Scientist: The target is Hub1, a eukaryotic ubiquitin-like modifier. The site covers part of its β-sheet, a helix and nearby loops, and the binder is an antibody Fv.

Target: MIEVLCNDRLGKKVRVKCMPDDTVGDFKKLVAAQTGTDPRRIVLKKWHSVFKDNITLADYEIHDGMSLEMYYS

Starting design: VH: QVQLVQSGAEVKKPGSSVKVSCKASGYNFNDQAINWVRQAPGQGLEYLGIIIPILDKTNYNEKFKGRVTITADKSTSTAYMELSSLRSEDTAVYYCARSLIYYSPEEDGFSVWGQGTMVTVSS VL: DVVMTQSPLSLPVTLGQPASISCRSSQSLLDGFGFSRLYWFQQRPGQSPRRLIYQAGNRYSGVPDRFSGSGSGTDFTLKISRVEAEDVGVYYCMQDRKLPITFGQGTKLEIK

Predicted structure:
Amino acid sequence: MIEVLCNDRLGKKVRVKCMPDDTVGDFKKLVAAQTGTDPRRIVLKKWHSVFKDNITLADYEIHDGMSLEMYYS
Amino acid sequence: QVQLVQSGAEVKKPGSSVKVSCKASGYNFNDQAINWVRQAPGQGLEYLGIIIPILDKTNYNEKFKGRVTITADKSTSTAYMELSSLRSEDTAVYYCARSLIYYSPEEDGFSVWGQGTMVTVSS
Amino acid sequence: DVVMTQSPLSLPVTLGQPASISCRSSQSLLDGFGFSRLYWFQQRPGQSPRRLIYQAGNRYSGVPDRFSGSGSGTDFTLKISRVEAEDVGVYYCMQDRKLPITFGQGTKLEIK
């Protein structure tokens, strides 16, 4: 089990517990549960790469302690 | 108040199955995880697995893979653990425990435990 | 699996005296944020386990300050500064750094 940070454009940080085999779409549901938002509106980025919902966190090499940029569409 | 209430004690024969329920109240069941842990008489704690209802996903301890099934019913806020092909060494108290799917300092780890369900496997 | 090893397994203590329980993990429990994923639980006779310590050194709300945790990485300690009668029970360390979640064998604390 790993923990990943999401930073929004306002500097708010959300730390989410997840598994490496969760998809980005699964991860967005976990973020949305904590924030009370719609997971379909969440866009996740790292170093200008936008993450696709059907790919796993492990396949994107998203590791424990990593910080992602979070935007709302 | 957050509470996990488990089903009553069961006596089973070897080779049969048992299904233990864990009813949650006082929080949003769909947004948190339920873990299952057992304790044989006079022994330590042993982890069985987890369900994350919002993802409809489970992860099992490999020791029990193929014999344990964990499910959840969101409409009744209840998690279930079913253990099949029972043996005498499966005699134990079975606990459910809540964990958060996000970091919270005051609620990290197994924040709430059920009262336990004694399962006795004897011929 | 991460193996958790507690010592001692039996700990008789005189009321009002300190107690100390060791827990070692077979792998580092440090996460990517620099915290050790190590927890302590108390199980009083006939009861469900009760949370005491998270992240090796942090007390949960409602846990008396006579309980303290320390350590990092692989070597951890739970201390009770002055043992009281209600402290009788079995103490477990637990890690959630890697699945499956694993526990120490337990340390039975008794009043002698």

Colleague: Every structure and binding effect here is a model's prediction, not an experimental result. Numbering is sequential along each chain. H: and L: mark the antibody's heavy and light chains, and target residues have no prefix. Each variant is made from, and compared with, the best so far, the working design.

Scientist: What does H:I54W/H:Y102T/L:G32H/L:R37K do?

Colleague: Computed binding goes down sharply. Originally, H:I54 grazes the helix, H:Y102 rests against Q34, the L:G32 backbone hydrogen-bonds to D64, and L:R37 forms a salt bridge with E3. The variant cannot be placed reliably, and no single change can be blamed.

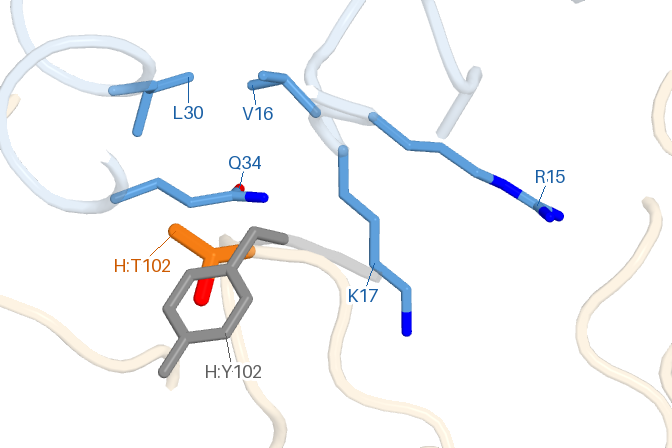
H:Y102T near target L30 and Q34, with the old side chain gray, the new one orange and target residues blue. In every panel, a dashed line is a polar contact in that particular model; the text goes by what most predictions agree on, which may be fewer bonds.

Scientist: And L:F35Y, in CDR-L1?

Colleague: Computed binding hardly moves, so phenylalanine stays. Either ring only brushes R15, and neighbouring L:F33 loses its contact with L5.

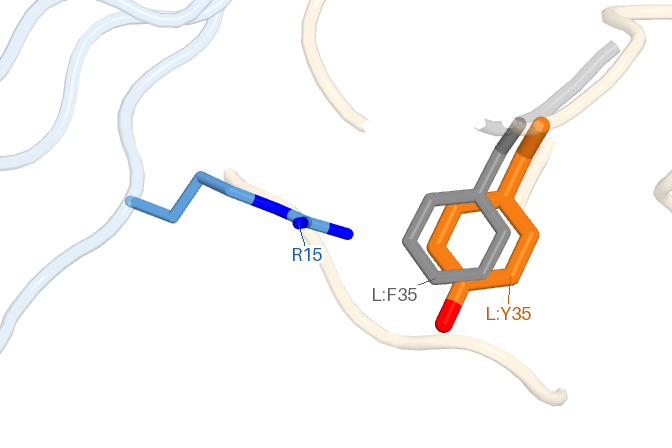
L:F35Y beside target R15.

Scientist: What about H:L55G, in CDR-H2?

Colleague: It sends computed binding far down. Leucine lies against D26, K29 and L30 on the helix, while the glycine variant has no dependable pose. Removing the side chain probably takes away a hydrophobic anchor.

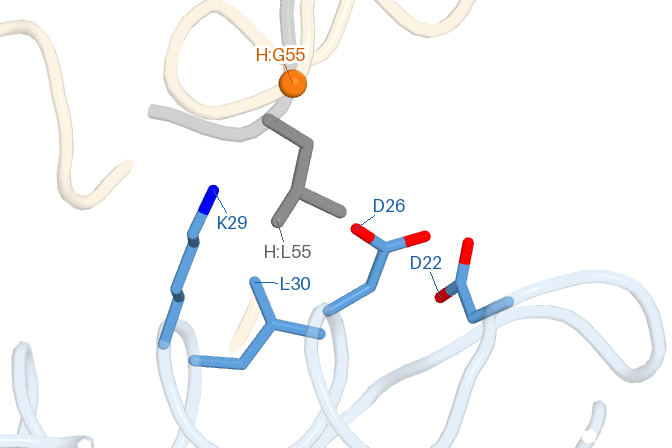
H:L55G laid onto the earlier design's pose, with target D26, K29 and L30.

Scientist: How does L:L99W fare, in CDR-L3?

Colleague: Computed binding drops steeply. Leucine sits against M19, and tryptophan may be too bulky there, though the variant's placement is too uncertain to tell.

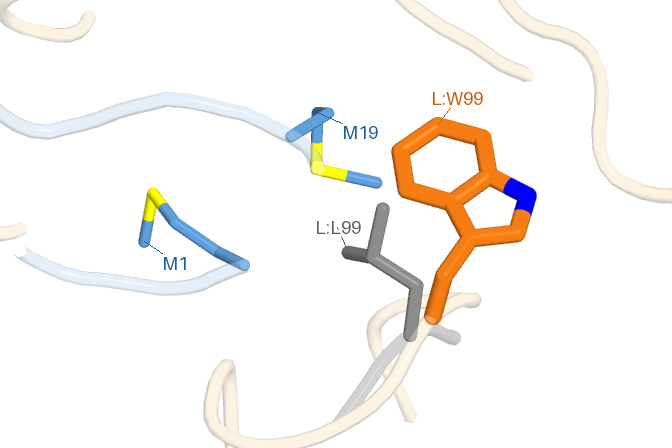
L:L99W with target M1 and M19.

Scientist: And L:D31S, in CDR-L1?

Colleague: Computed binding goes up, and this becomes the working design. Aspartate holds a negative charge close to E3, whereas neutral serine just grazes D64. The gain probably comes from relieving repulsion at this acidic patch.

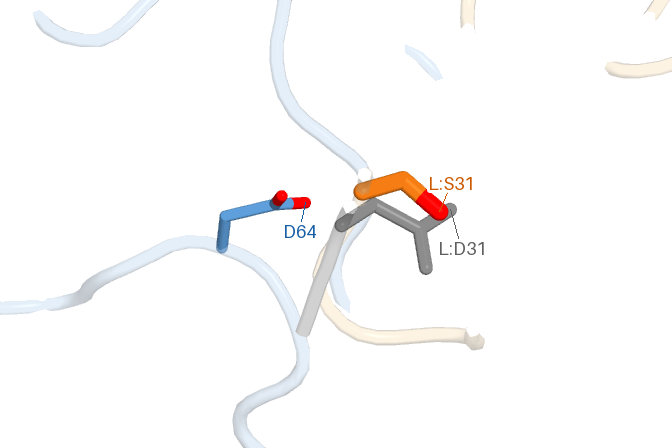
L:D31S near target D64.

Scientist: What happens with L:R37W, in the same loop?

Colleague: Computed binding goes down. Arginine pairs with E3, although it lies near the like charge of K17. Tryptophan covers M1, I2, E3 and K17, while L:D96 gains a salt bridge to K17 and L:R97 a hydrogen bond to M1's backbone. These apparently cannot replace a positive charge at E3.

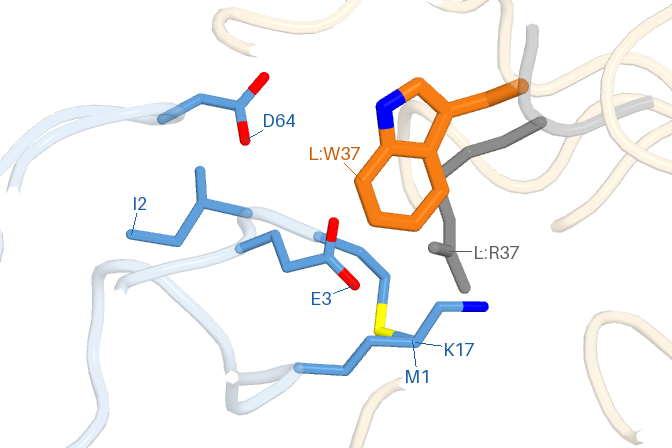
L:R37W among target M1, I2, E3 and K17.

Scientist: What does L:F35Y do with L:S31 present?

Colleague: Computed binding goes up substantially, and the change is kept. Where phenylalanine skims R15, tyrosine now lies against E3 and hydrogen-bonds to it, and L:L99 reaches M1. Removing the aspartate near E3 may have let the loop settle differently, though these contacts need not account for the whole gain.

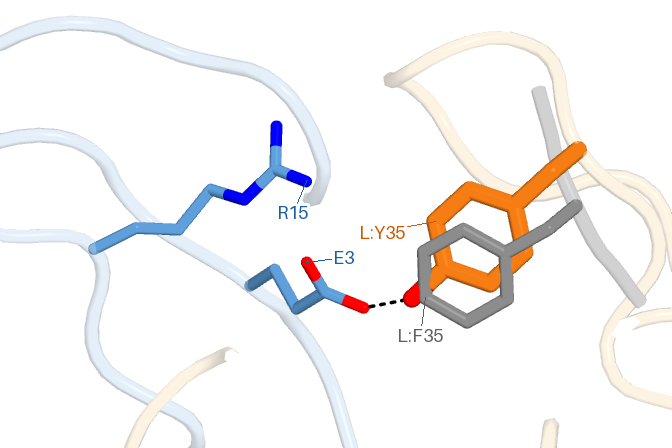
L:F35Y with target E3 and R15.

Scientist: And H:D31L, in CDR-H1?

Colleague: This raises computed binding and joins the working design. Aspartate scarcely reaches A33, but leucine nestles against A33 and Q34, and H:I54 also meets A33. A nonpolar side chain likely suits alanine's methyl group better than a charge does.

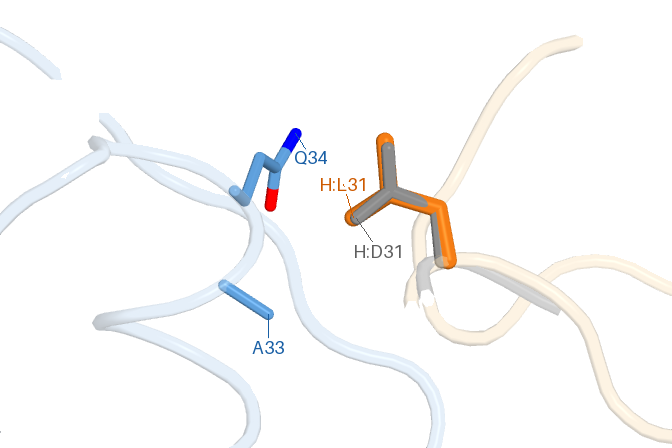
H:D31L beside target A33 and Q34.

Scientist: How about H:Y102L, in CDR-H3?

Colleague: Computed binding goes down. Both residues contact Q34, and H:Y103 gains a hydrogen bond to R15, but H:I54 loses A33. The broad ring may fit beside the helix better than leucine does.

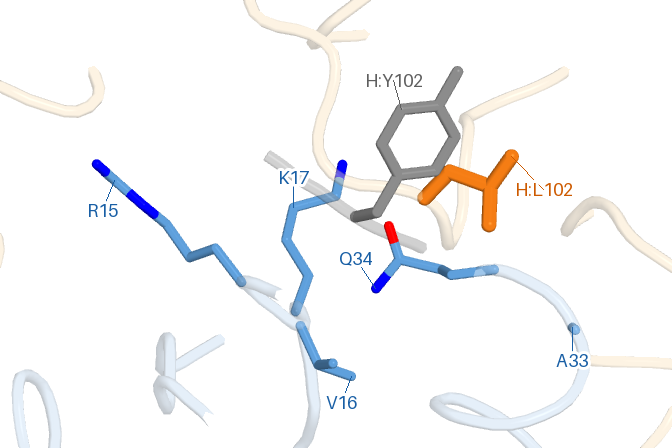
H:Y102L with target R15, A33 and Q34.

Scientist: And H:D108W, further along that loop?

Colleague: Computed binding falls a long way. Aspartate's salt bridge with K17 gives way to tryptophan lying across E3, R15 and K17. Although L:D96 picks up a bridge to K17, that lysine seems to need its acidic partner in CDR-H3.

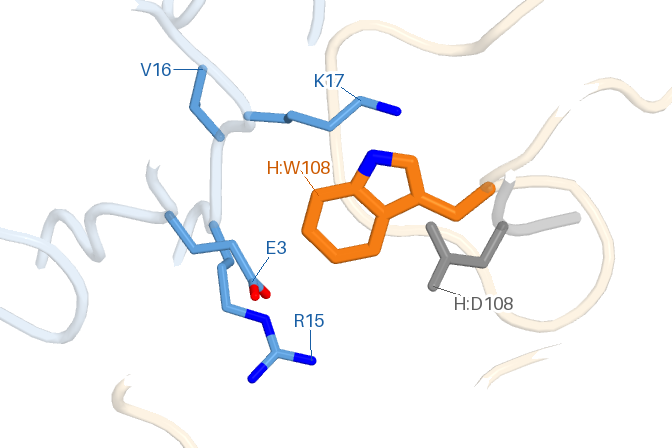
H:D108W near target E3, R15 and K17.

Scientist: What comes of L:G32K, in CDR-L1?

Colleague: A large drop in computed binding. Lysine keeps the backbone hydrogen bond to D64 and adds contact with D64 and G65. However, packing is lost between H:I54 and A33, H:N59 and M19, and L:R97 and D64. Making room for a side chain here may shift the whole antibody.

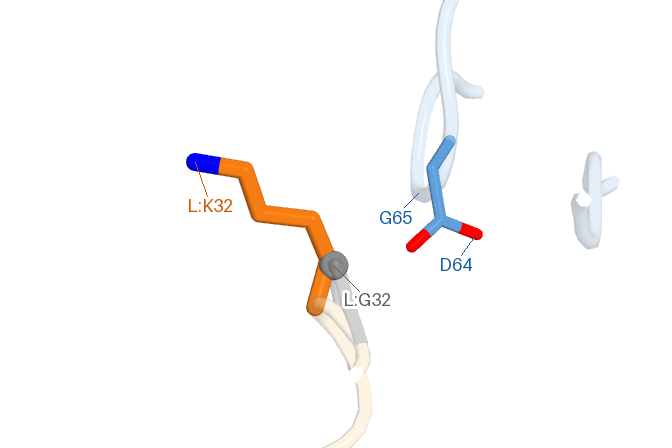
L:G32K beside target D64 and G65.

Scientist: And L:Y35V?

Colleague: Computed binding stays about level, and tyrosine is retained. Valine gives up the hydrogen bond and packing with E3, and H:D108 ends up near that residue's like charge. The contacts don't explain why this costs so little, so tyrosine's hydrogen bond cannot be called essential.

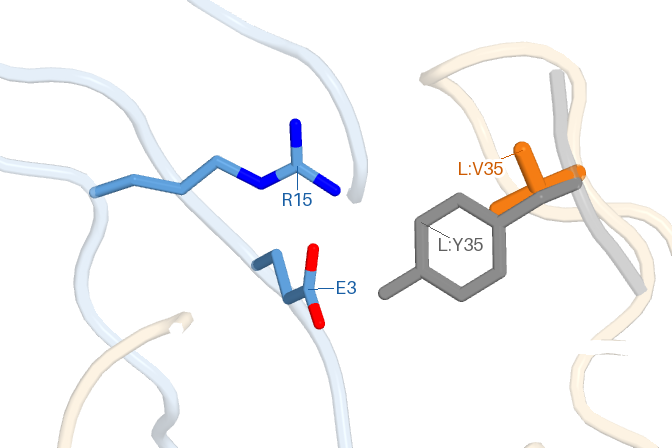
L:Y35V with target E3 and R15.

Scientist: What about H:I101V, in CDR-H3?

Colleague: It takes computed binding down. Valine keeps both the backbone pairing with K17 and the contact with L30, while H:I54 loses A33. Isoleucine's extra carbon probably fills the space between strand and helix more snugly.

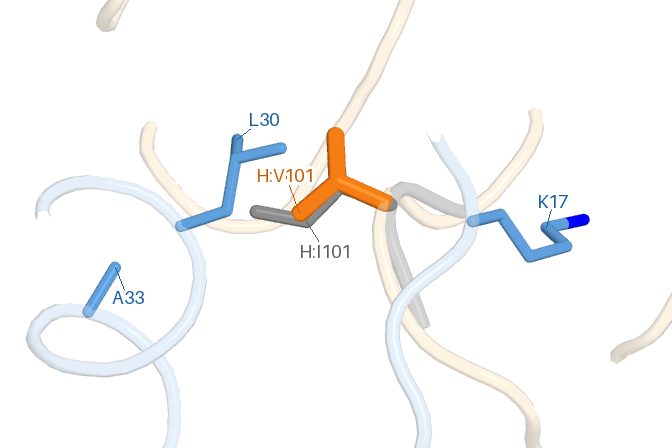
H:I101V near target K17, L30 and A33.

Scientist: How does H:N59E/H:Y102F/H:D108G/L:L99Y fare?

Colleague: Computed binding goes far down. H:E59 still meets M19 but brings negative charge near D21, H:F102 keeps Q34, H:G108 loses the K17 salt bridge, and L:Y99 keeps M19 but not M1. H:L100 gains a backbone hydrogen bond to K17, yet H:I101 releases K17 and L30, and H:I54 leaves A33. The changes' separate effects cannot be untangled.

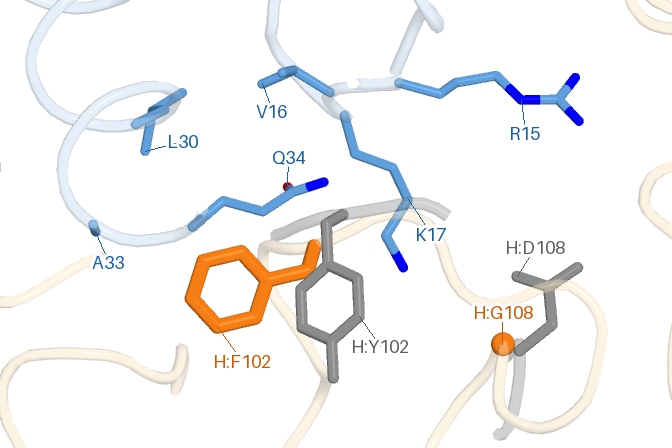
H:Y102F/H:D108G with target R15, K17, L30 and Q34.

Scientist: And H:I101W?

Colleague: Computed binding declines. Tryptophan reaches M1 and M19 as well as L30, but its backbone pairing with K17 disappears, as does that of H:Y103 with R15. H:I54 and H:N59 also lose contacts, though H:L100 gains a backbone bond to K17. The large ring seems to pry the loop off the strand.

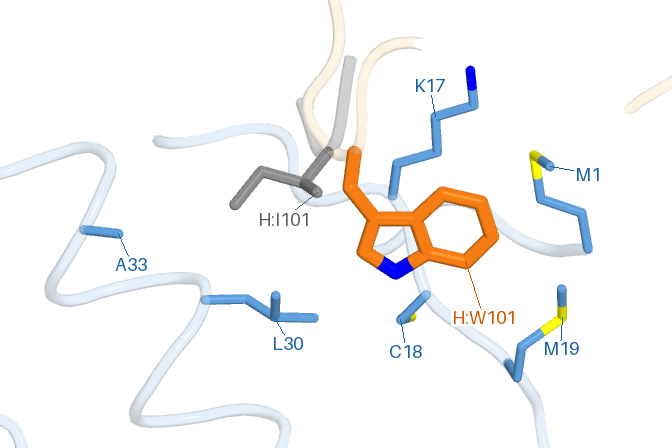
H:I101W among target M1, K17, M19 and L30.

Scientist: What does H:D56G/L:L30V/L:R37K/L:I101Y do?

Colleague: Computed binding goes up, and all four changes carry forward. L:K37 keeps the E3 salt bridge without arginine's closeness to K17, and L:Y101 newly brushes M1. Positions H:56 and L:30 make no lasting contact before or after. Elsewhere, H:I52 meets M1, H:K57 meets M19 and the H:L100 backbone bonds to K17, while L:R97 loses packing against D64. Less repulsion from K17 may help, but no variant isolates it.

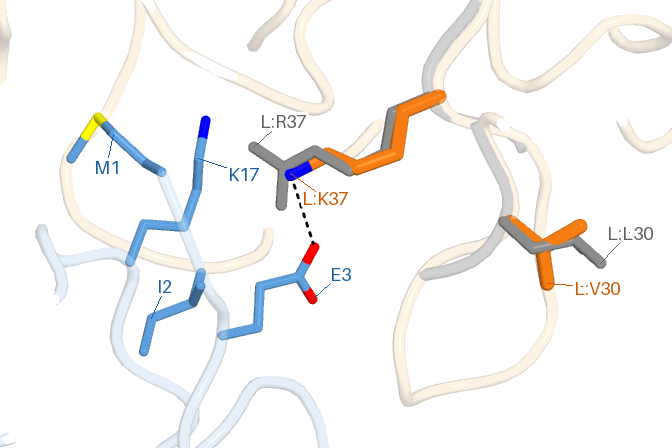
L:R37K/L:L30V with target M1, E3 and K17.

Scientist: And H:K57R, in CDR-H2?

Colleague: Computed binding is essentially unchanged, so lysine stays. Arginine keeps the salt bridges to D21 and D22 but loses packing with M19 and D22 and a hydrogen bond to D21's backbone. K17 also loses its H:L100 bond and H:D108 packing. Positive charge appears to matter most here.

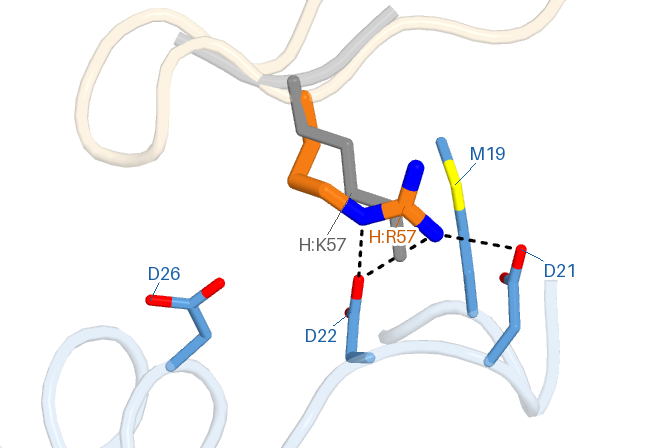
H:K57R near target M19, D21 and D22.

Scientist: What about L:Y101D, in CDR-L3?

Colleague: It leaves computed binding about the same and is not adopted. Tyrosine's glancing contact with M1 goes, and K17 again loses its H:L100 bond and H:D108 packing. This peripheral position seems tolerant.

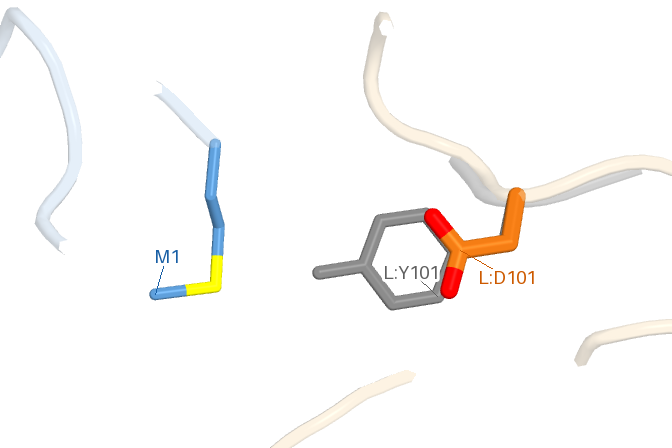
L:Y101D beside target M1.

Scientist: Which design is best overall?

Colleague: The one carrying H:D31L/H:D56G/L:L30V/L:D31S/L:F35Y/L:R37K/L:I101Y. Its computed binding is far above the start's, and its interface is predicted with confidence.

Final design: VH: QVQLVQSGAEVKKPGSSVKVSCKASGYNFNLQAINWVRQAPGQGLEYLGIIIPILGKTNYNEKFKGRVTITADKSTSTAYMELSSLRSEDTAVYYCARSLIYYSPEEDGFSVWGQGTMVTVSS VL: DVVMTQSPLSLPVTLGQPASISCRSSQSLVSGFGYSKLYWFQQRPGQSPRRLIYQAGNRYSGVPDRFSGSGSGTDFTLKISRVEAEDVGVYYCMQDRKLPYTFGQGTKLEIK

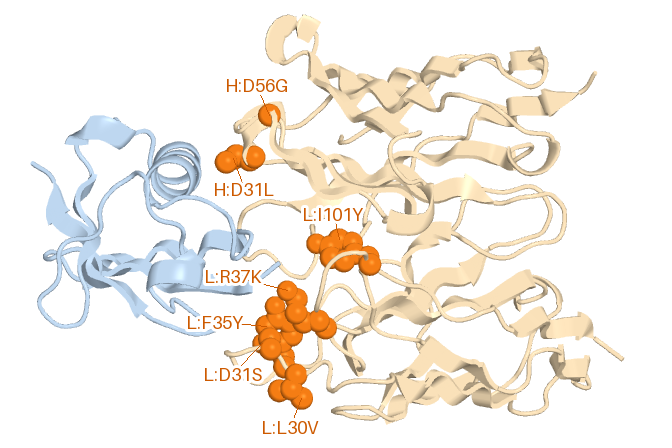
The whole final complex, with the target pale blue, the binder pale orange and side chains that differ from the start as orange spheres.

Scientist: So what does this target want from a binder?

Colleague: The predictions favor a CDR-H3 that pairs backbone to backbone with the target's strand, through H:I101 at K17 and H:Y103 at R15. Isoleucine at H:101 does better than smaller valine or larger tryptophan. Along the helix they favor leucines at H:31 and H:55, and tyrosine over leucine at H:102. L:L99 covers M19, and L:F33 lies across the sheet, though no variant tests that ring.

They also favor matched charges: acidic H:D108 at K17, lysine or arginine at H:57 facing D21 and D22, and a positive residue at L:37 with a neutral one at L:31 near E3. With L:S31 present, tyrosine beats phenylalanine at L:35, although valine does about as well as tyrosine.

The predictions argue against an acid at L:31, stripping the side chain from H:55, and adding bulk at L:G32 or L:L99. They also disfavor trading a salt bridge or backbone pairing for tryptophan, even when its ring touches more of the target.